Client: The target is the HicB-like antitoxin of toxin-antitoxin system domain-containing protein from Lactobacillaceae.

Target sequence: MSKDEVFYPAIFHHQEDGAFTVKVPDLKGAVTYGNDMMTAFHSAQDVIGGYLFSEKHYPEPTDVAEIPLVPGDQLVIVPLDLNEYRSREQQTKKVKVTVTIPEGLRDEARERHIVLSHVLTEGLRRELAND

Starting minibinder: DEEEVEFVKKLLKFLALKNGYSTEQARDVIEELGQKKLEELARQVLGKSFREAADYLEDLFLETMKKLQ

Predicted starting complex, target first:
Amino acid sequence: MSKDEVFYPAIFHHQEDGAFTVKVPDLKGAVTYGNDMMTAFHSAQDVIGGYLFSEKHYPEPTDVAEIPLVPGDQLVIVPLDLNEYRSREQQTKKVKVTVTIPEGLRDEARERHIVLSHVLTEGLRRELAND
Amino acid sequence: DEEEVEFVKKLLKFLALKNGYSTEQARDVIEELGQKKLEELARQVLGKSFREAADYLEDLFLETMKKLQ
Repeated sequence: MSKDEVFYPAIFHHQEDGAFTVKVPDLKGAVTYGNDMMTAFHSAQDVIGGYLFSEKHYPEPTDVAEIPLVPGDQLVIVPLDLNEYRSREQQTKKVKVTVTIPEGLRDEARERHIVLSHVLTEGLRRELAND
Repeated sequence: DEEEVEFVKKLLKFLALKNGYSTEQARDVIEELGQKKLEELARQVLGKSFREAADYLEDLFLETMKKLQ
């Protein structure tokens, strides 16, 4: 229990628009994206937590000195308490929230297959991260 | 890509456990979706943040579980 804290080097690749793509070399296939450094960092934590959620054994992190970088890359050590992550994720069940929006906007969103709950969730996460 | 499909499978497993389902139930959903759908899902979640990808897949997982139950 005291040993469920992990650290992984993550490669944050800076995009021209200020966003980042993030890769975690020790977790095969683990990639994510964030619109800025803060959201990319939190998304990297989520990737690590999701990837390892059901795992009994964690990969040993690669020595940072051995990770090749190219121009535009930043190496960031991403920490995560897996016990806390698992506990928090199991408590975040989806709930029904009733909201009122303009009818025309709803109809356009439906035509374009935009999922309102996804937009609302992302908007709330952004507002809460900007606290 | 094969790594991207495997990543989607790990996300579905994560979402199953997060919602109180077993890894066996996650496997049942993966089998129900099929390889072709998984490849499509991998392309749809590419370039999304983890939360965006997870939220999208979570709704699909829960809907598929209702059909299996």

Consultant: The structures and binding effects are all predictions rather than measurements, and they may be mistaken.

Client: What does R51Y do in the binder's fourth helix?

Consultant: It is predicted to weaken binding greatly. In the starting design, the arginine forms a salt bridge with target D46, while the mutant cannot be placed reliably on the target. Tyrosine has no positive charge to offer that aspartate, which is the likely reason. The starting design remains the baseline.

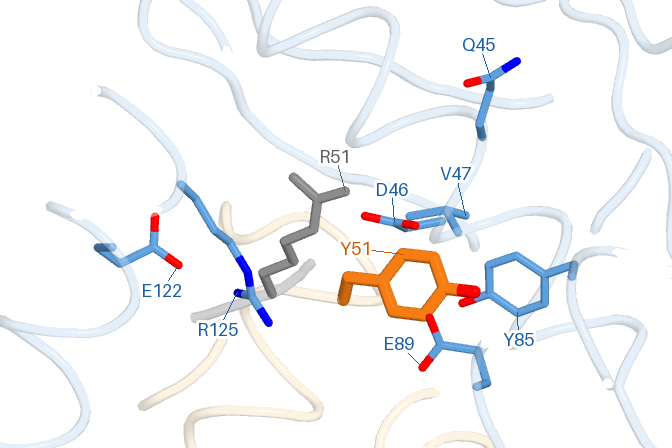
R51Y laid onto the baseline pose near target D46, Y85 and E89, with the old side chain gray, the new one orange and target residues blue. Throughout, dashed lines are the polar contacts of just the one model drawn; a bond that most other predictions lack is treated as absent in the text.

Client: What about K18N in the first helix, with E52D in the fourth?

Consultant: That is a large predicted loss. Binder K18 lies against target E89 and T92 and forms a salt bridge with E89, whereas binder E52 has no consistent partner. The mutant has no dependable pose. A short, neutral asparagine cannot keep the bridge, making K18N the likelier cause, though the replacements are not separated.

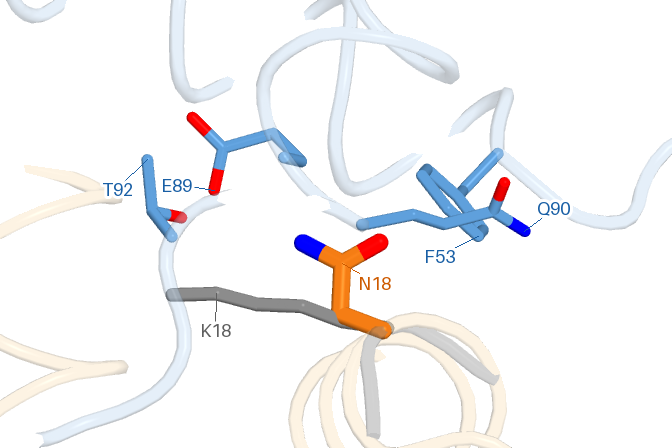
K18N overlaid on the baseline pose, beside target E89 and T92.

Client: And E3Q, near the start of the first helix?

Consultant: It is predicted to be harmless, with no gain. The glutamate rests against target K28, while the similarly sized, uncharged glutamine only grazes target G29. Elsewhere, binder K18 adds a hydrogen bond to target T92. A negative charge here seems dispensable, and the baseline stays.

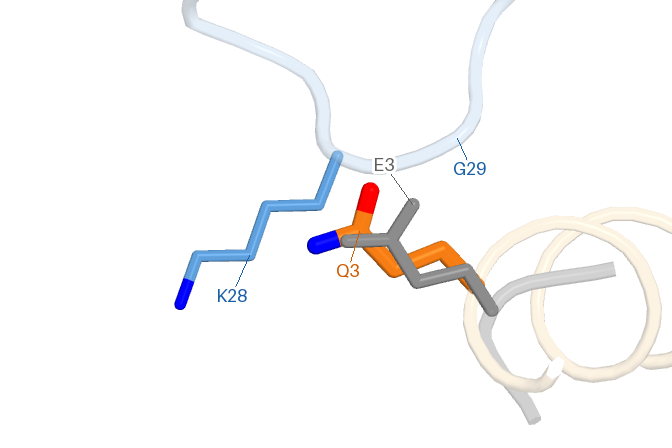
E3Q beside target K28 and G29.

Client: How does a bigger ring in that helix fare, with F7W?

Consultant: Predicted binding is about the same, so it is not kept. Phenylalanine sits against target G29, A30 and Y51, and tryptophan also reaches V47. Other contacts appear, including a salt bridge from binder D55 to target K94, but binder K18 loses its bridge to target E89. These shifts may offset one another.

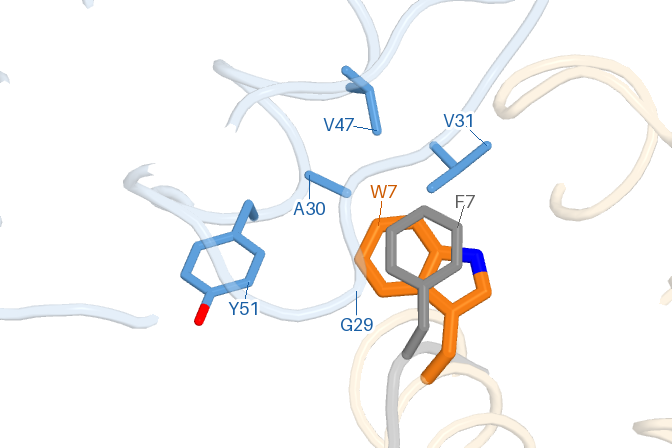
F7W among target G29, A30, V47 and Y51.

Client: What happens with E6I in the first helix and S49N in the loop before the fourth?

Consultant: The pair is predicted to strengthen binding greatly and becomes the baseline. Binder E6 has no lasting contact, while isoleucine brushes target K28 and Y51. Asparagine, like serine, only skims target T32, Y33 and S43.

Elsewhere, binder K18 gains a hydrogen bond to the backbone of target T92, and binder L46 and E52 settle against target V31 and H118 respectively, though binder F50 leaves target G50. A nonpolar residue may suit the edge of the target's tyrosine, but such light contacts do not explain the size of the gain or show which replacement supplies it.

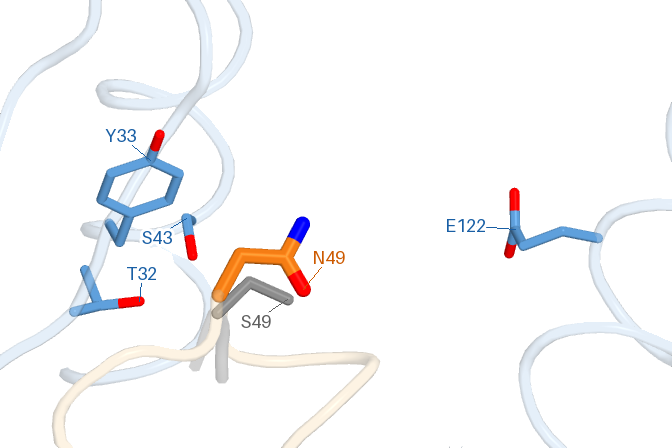
S49N near target T32, Y33 and S43.

Client: On that baseline, what about F14K in the first helix, K48S in the loop and Y56I in the fourth helix?

Consultant: Together they are predicted to be harmful and are set aside. Binder F14 lies against target G50, F53, Y85 and E89. Lysine adds a salt bridge to E89 but gives up Y85. Serine 48 retains only a faint touch on target Y33, and isoleucine 56 loses the tyrosine's contact with target V115. The new charge pair may not make up for the lost aromatic packing, but no replacement can be blamed alone.

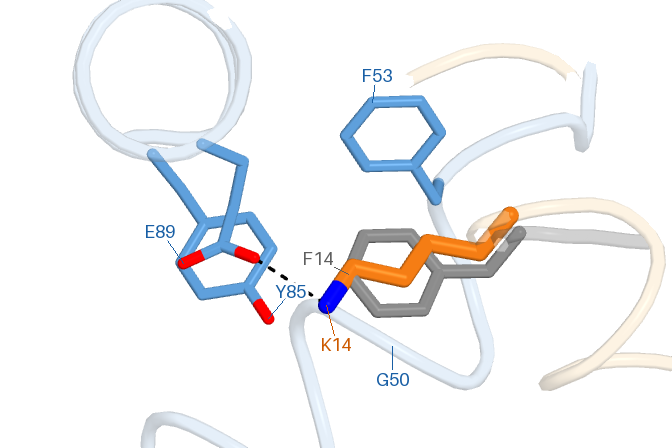
F14K among target G50, F53, Y85 and E89.

Client: How does E3Q behave with I6 and N49 in the binder?

Consultant: Again the prediction is neutral, and E3 stays. This time both side chains lie against target K28, so that contact seems not to require a charge. Binder E58 loses its salt bridge to target K94 at no evident cost.

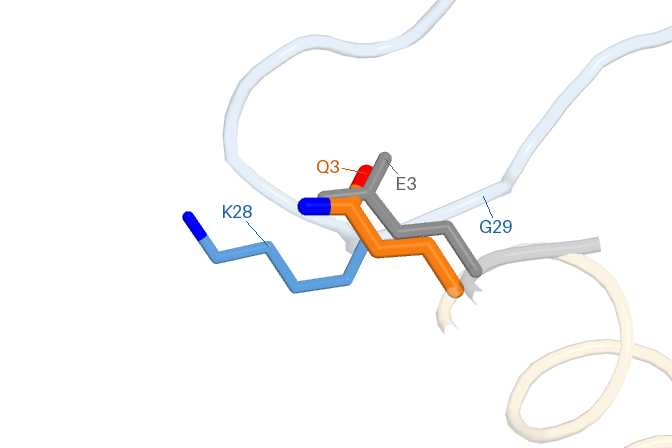
E3Q with target K28 and G29.

Client: What does N49M do in the loop?

Consultant: It is predicted to be harmless but no better, so N49 remains. Methionine replaces the asparagine's glancing contacts with packing against target Y33 and G34, and the backbone of binder K48 gains hydrogen bonds to target T32 and Y33. Extra contacts do not necessarily bring a predicted gain.

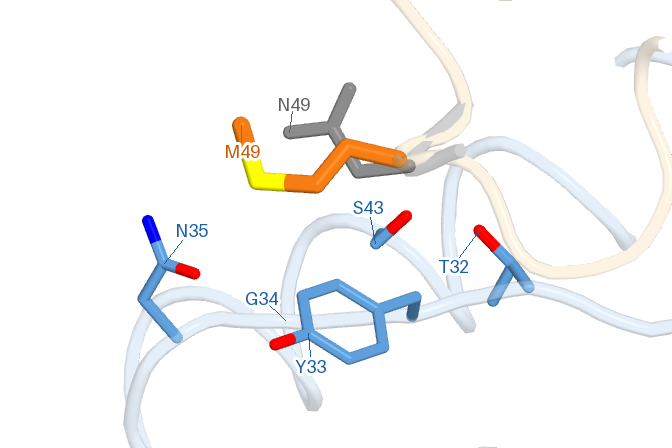
N49M near target T32, Y33 and G34.

Client: And D1S at the binder's tip, with E58L in the fourth helix?

Consultant: There is no appreciable predicted change, and the baseline holds. Neither residue at position 1 engages the target. Leucine 58 still lies against target K94 but cannot form the glutamate's salt bridge, and binder D59 loses its bridge to that lysine too. These charge pairs appear to be expendable.

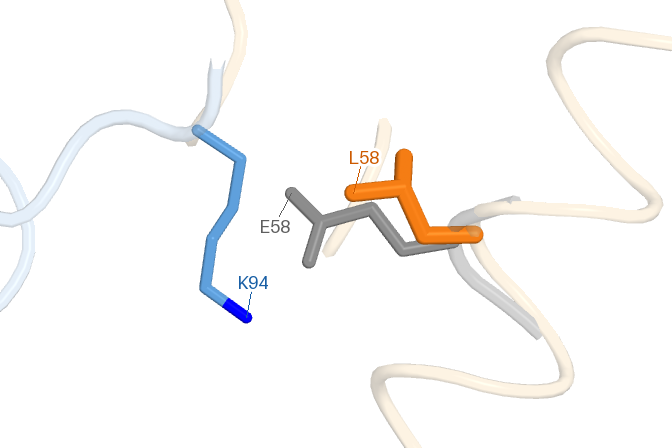
E58L beside target K94.

Client: What if that side chain goes altogether, with E58G?

Consultant: That too is predicted to be harmless, without displacing the baseline. Glycine scarcely reaches target K94, although binder N19 moves against the lysine. Packing with target Y85 and V31 is lost elsewhere. Taken with the leucine mutant, this suggests that little depends on the side chain at 58.

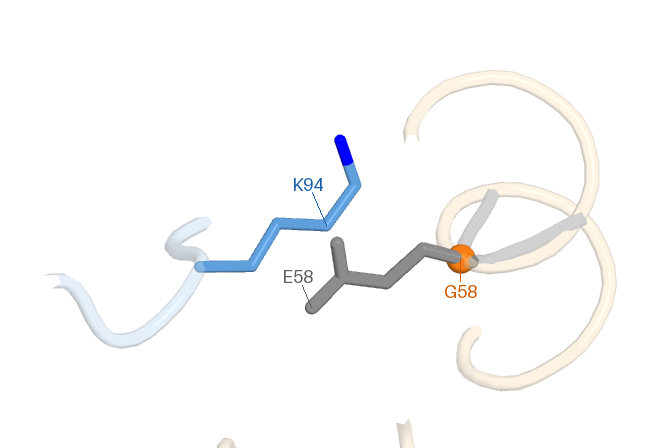
E58G next to target K94.

Client: How about two histidines, F14H and K48H?

Consultant: They give a predicted loss and are not kept. Histidine 14 stays against target F53 and Y85 and hydrogen bonds to E89, but loses G50. Histidine 48 trades the lysine's light contacts for a backbone hydrogen bond to target T32. Binder K18, L46 and E52 also lose the contacts they gained with E6I and S49N. As with lysine, a more polar residue may suit position 14 poorly, but both mutants also alter position 48.

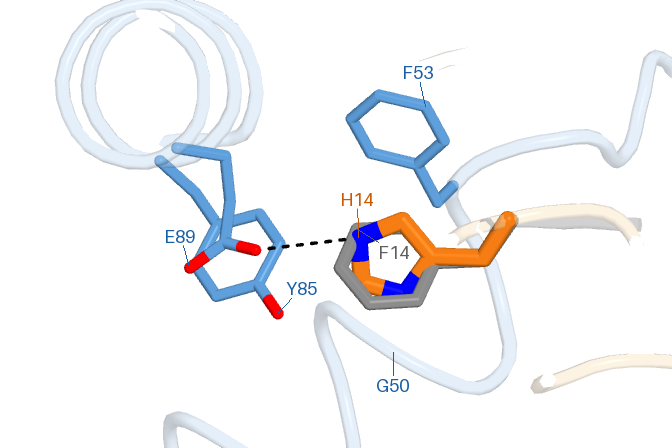
F14H among target G50, F53, Y85 and E89.

Client: What does D55E do in the fourth helix?

Consultant: It is predicted to weaken binding, so D55 stays. The aspartate makes a salt bridge and a backbone hydrogen bond with target K94, and both packs against and hydrogen bonds to target H118. Glutamate keeps just a marginal contact with K94. Since the charge is unchanged, the extra methylene probably puts the carboxylate out of position.

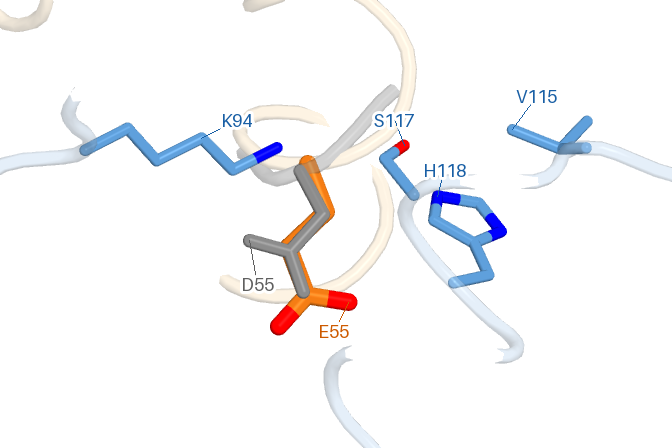
D55E near target K94 and H118.

Client: And E3G together with F50K in the fourth helix?

Consultant: The pair is predicted to be very harmful. Binder F50 rests on target D46 and V47, with backbone hydrogen bonds to T32 and S43, while binder E3 meets target K28. No trustworthy pose emerges for the mutant. Putting a charge against the target's valine is a plausible cause, although glycine could also loosen the first helix.

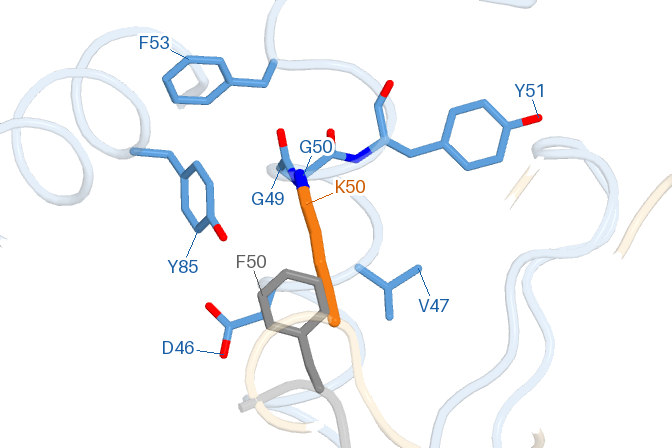
F50K superimposed on the baseline pose, near target D46, V47, G50 and Y51.

Client: What comes of F14I and E58D, with L46I in the loop?

Consultant: A large predicted loss, leaving the baseline as it is. Binder F14 covers the target patch around F53, L46 meets target V31, and E58 pairs with target K94. The mutant's placement is too uncertain to assign new contacts. Given the tolerance at 58, the isoleucines are likelier causes. Branching close to the backbone changes their shape, so being hydrophobic may not be enough.

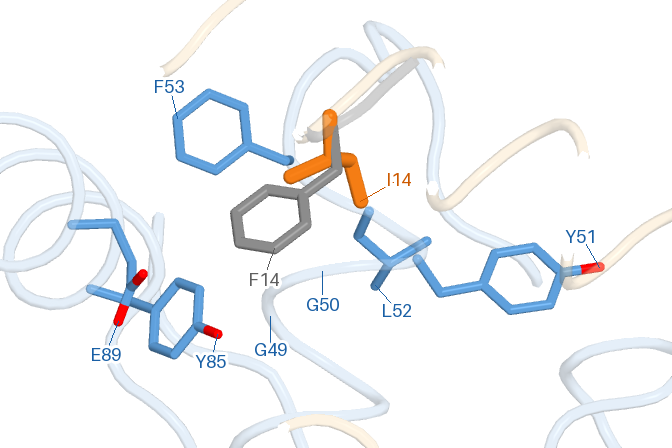
F14I laid onto the baseline pose, near target G50, F53, Y85 and E89.

Client: What about L17A in the first helix?

Consultant: It is predicted to be helpful and becomes the baseline. Leucine contacts target F53 and S54, while alanine keeps only F53. Along the helix, binder K13 gains a salt bridge to target E55, and binder E3 and I6 pack against target G29 and K28 respectively. Binder F7 leaves target G29, A30 and V47. The smaller side chain may let the helix settle differently.

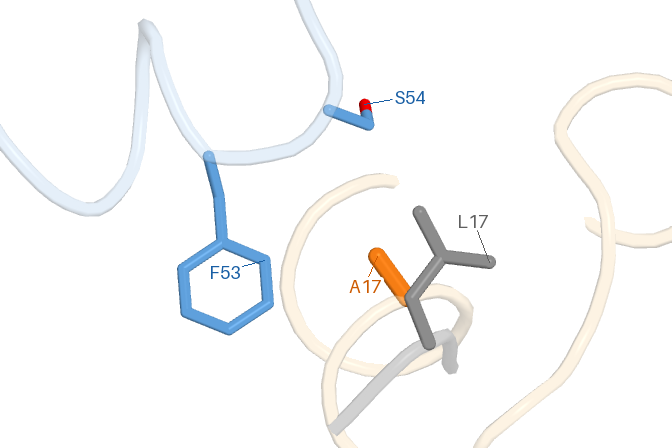
L17A beside target F53 and S54.

Client: How do L11V in the first helix, T23E in the second and N49T in the loop fare?

Consultant: They bring a predicted gain, and all three enter the baseline. Position 11 has no stable target contact before or after, position 23 loses a faint touch on target S54, and threonine 49 lies against target Y33, as asparagine does in the L17A design. Binder F50 and R51 even lose hydrogen bonds to target T32 and Y85 respectively. The contacts do not explain this gain.

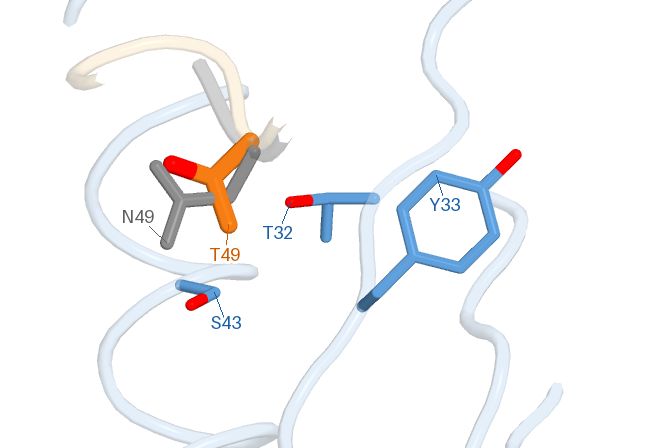
N49T near target T32, Y33 and S43, with the previous binder laid onto the new pose.

Client: And A17S in the first helix, with Y56F in the fourth?

Consultant: Predicted binding hardly moves, and neither is kept. Serine meets target F53 just as alanine does, consistent with a small residue sufficing there. Neither ring at binder position 56 has a persistent target contact in this background.

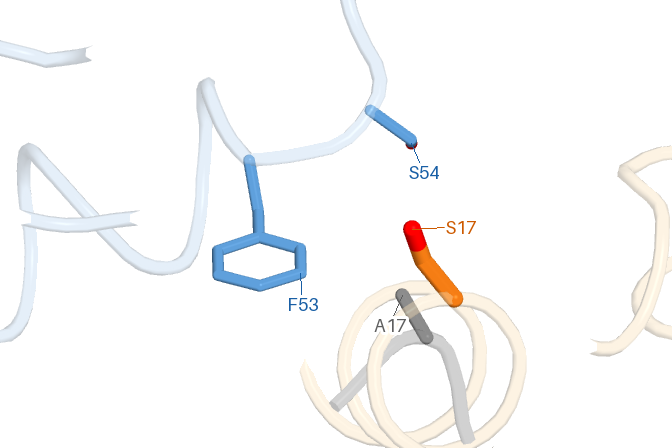
A17S beside target F53 and S54.

Client: Which design comes out best overall?

Consultant: The one carrying E6I, L11V, L17A, T23E and S49T relative to the start. It shows a large predicted gain and a confidently modelled interface.

Its sequence is: DEEEVIFVKKVLKFLAAKNGYSEEQARDVIEELGQKKLEELARQVLGKTFREAADYLEDLFLETMKKLQ

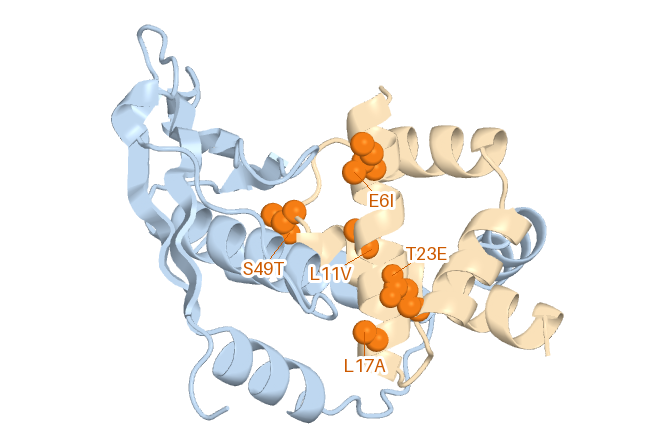
The whole final complex, with the target pale blue, the binder pale orange and side chains that differ from the start as orange spheres.

Client: So what does this target want from a binder?

Consultant: The predictions favor two aromatic anchors flanked by complementary charges. Binder F14 covers target G50, F53 and E89, and binder F50 covers target V47, G50 and Y51. Around them, binder K10 and K13 pair with target E55, K18 with target E89, and R51 with target D46 and E89.

They also favor a small residue at binder position 17, and aspartate over glutamate at 55, which pairs with target R125 in the final model. Isoleucine 6 and threonine 49 fit against target K28 and Y33, though their benefits are never isolated. Binder positions 3, 49 and 58 tolerate some variety.

The clearest things to avoid are trading the arginine at 51 for tyrosine and lengthening the acid at 55. Less certainly, because those mutants carry several replacements, the predictions argue against removing the charge at 18 or giving up phenylalanine at 14 or 50.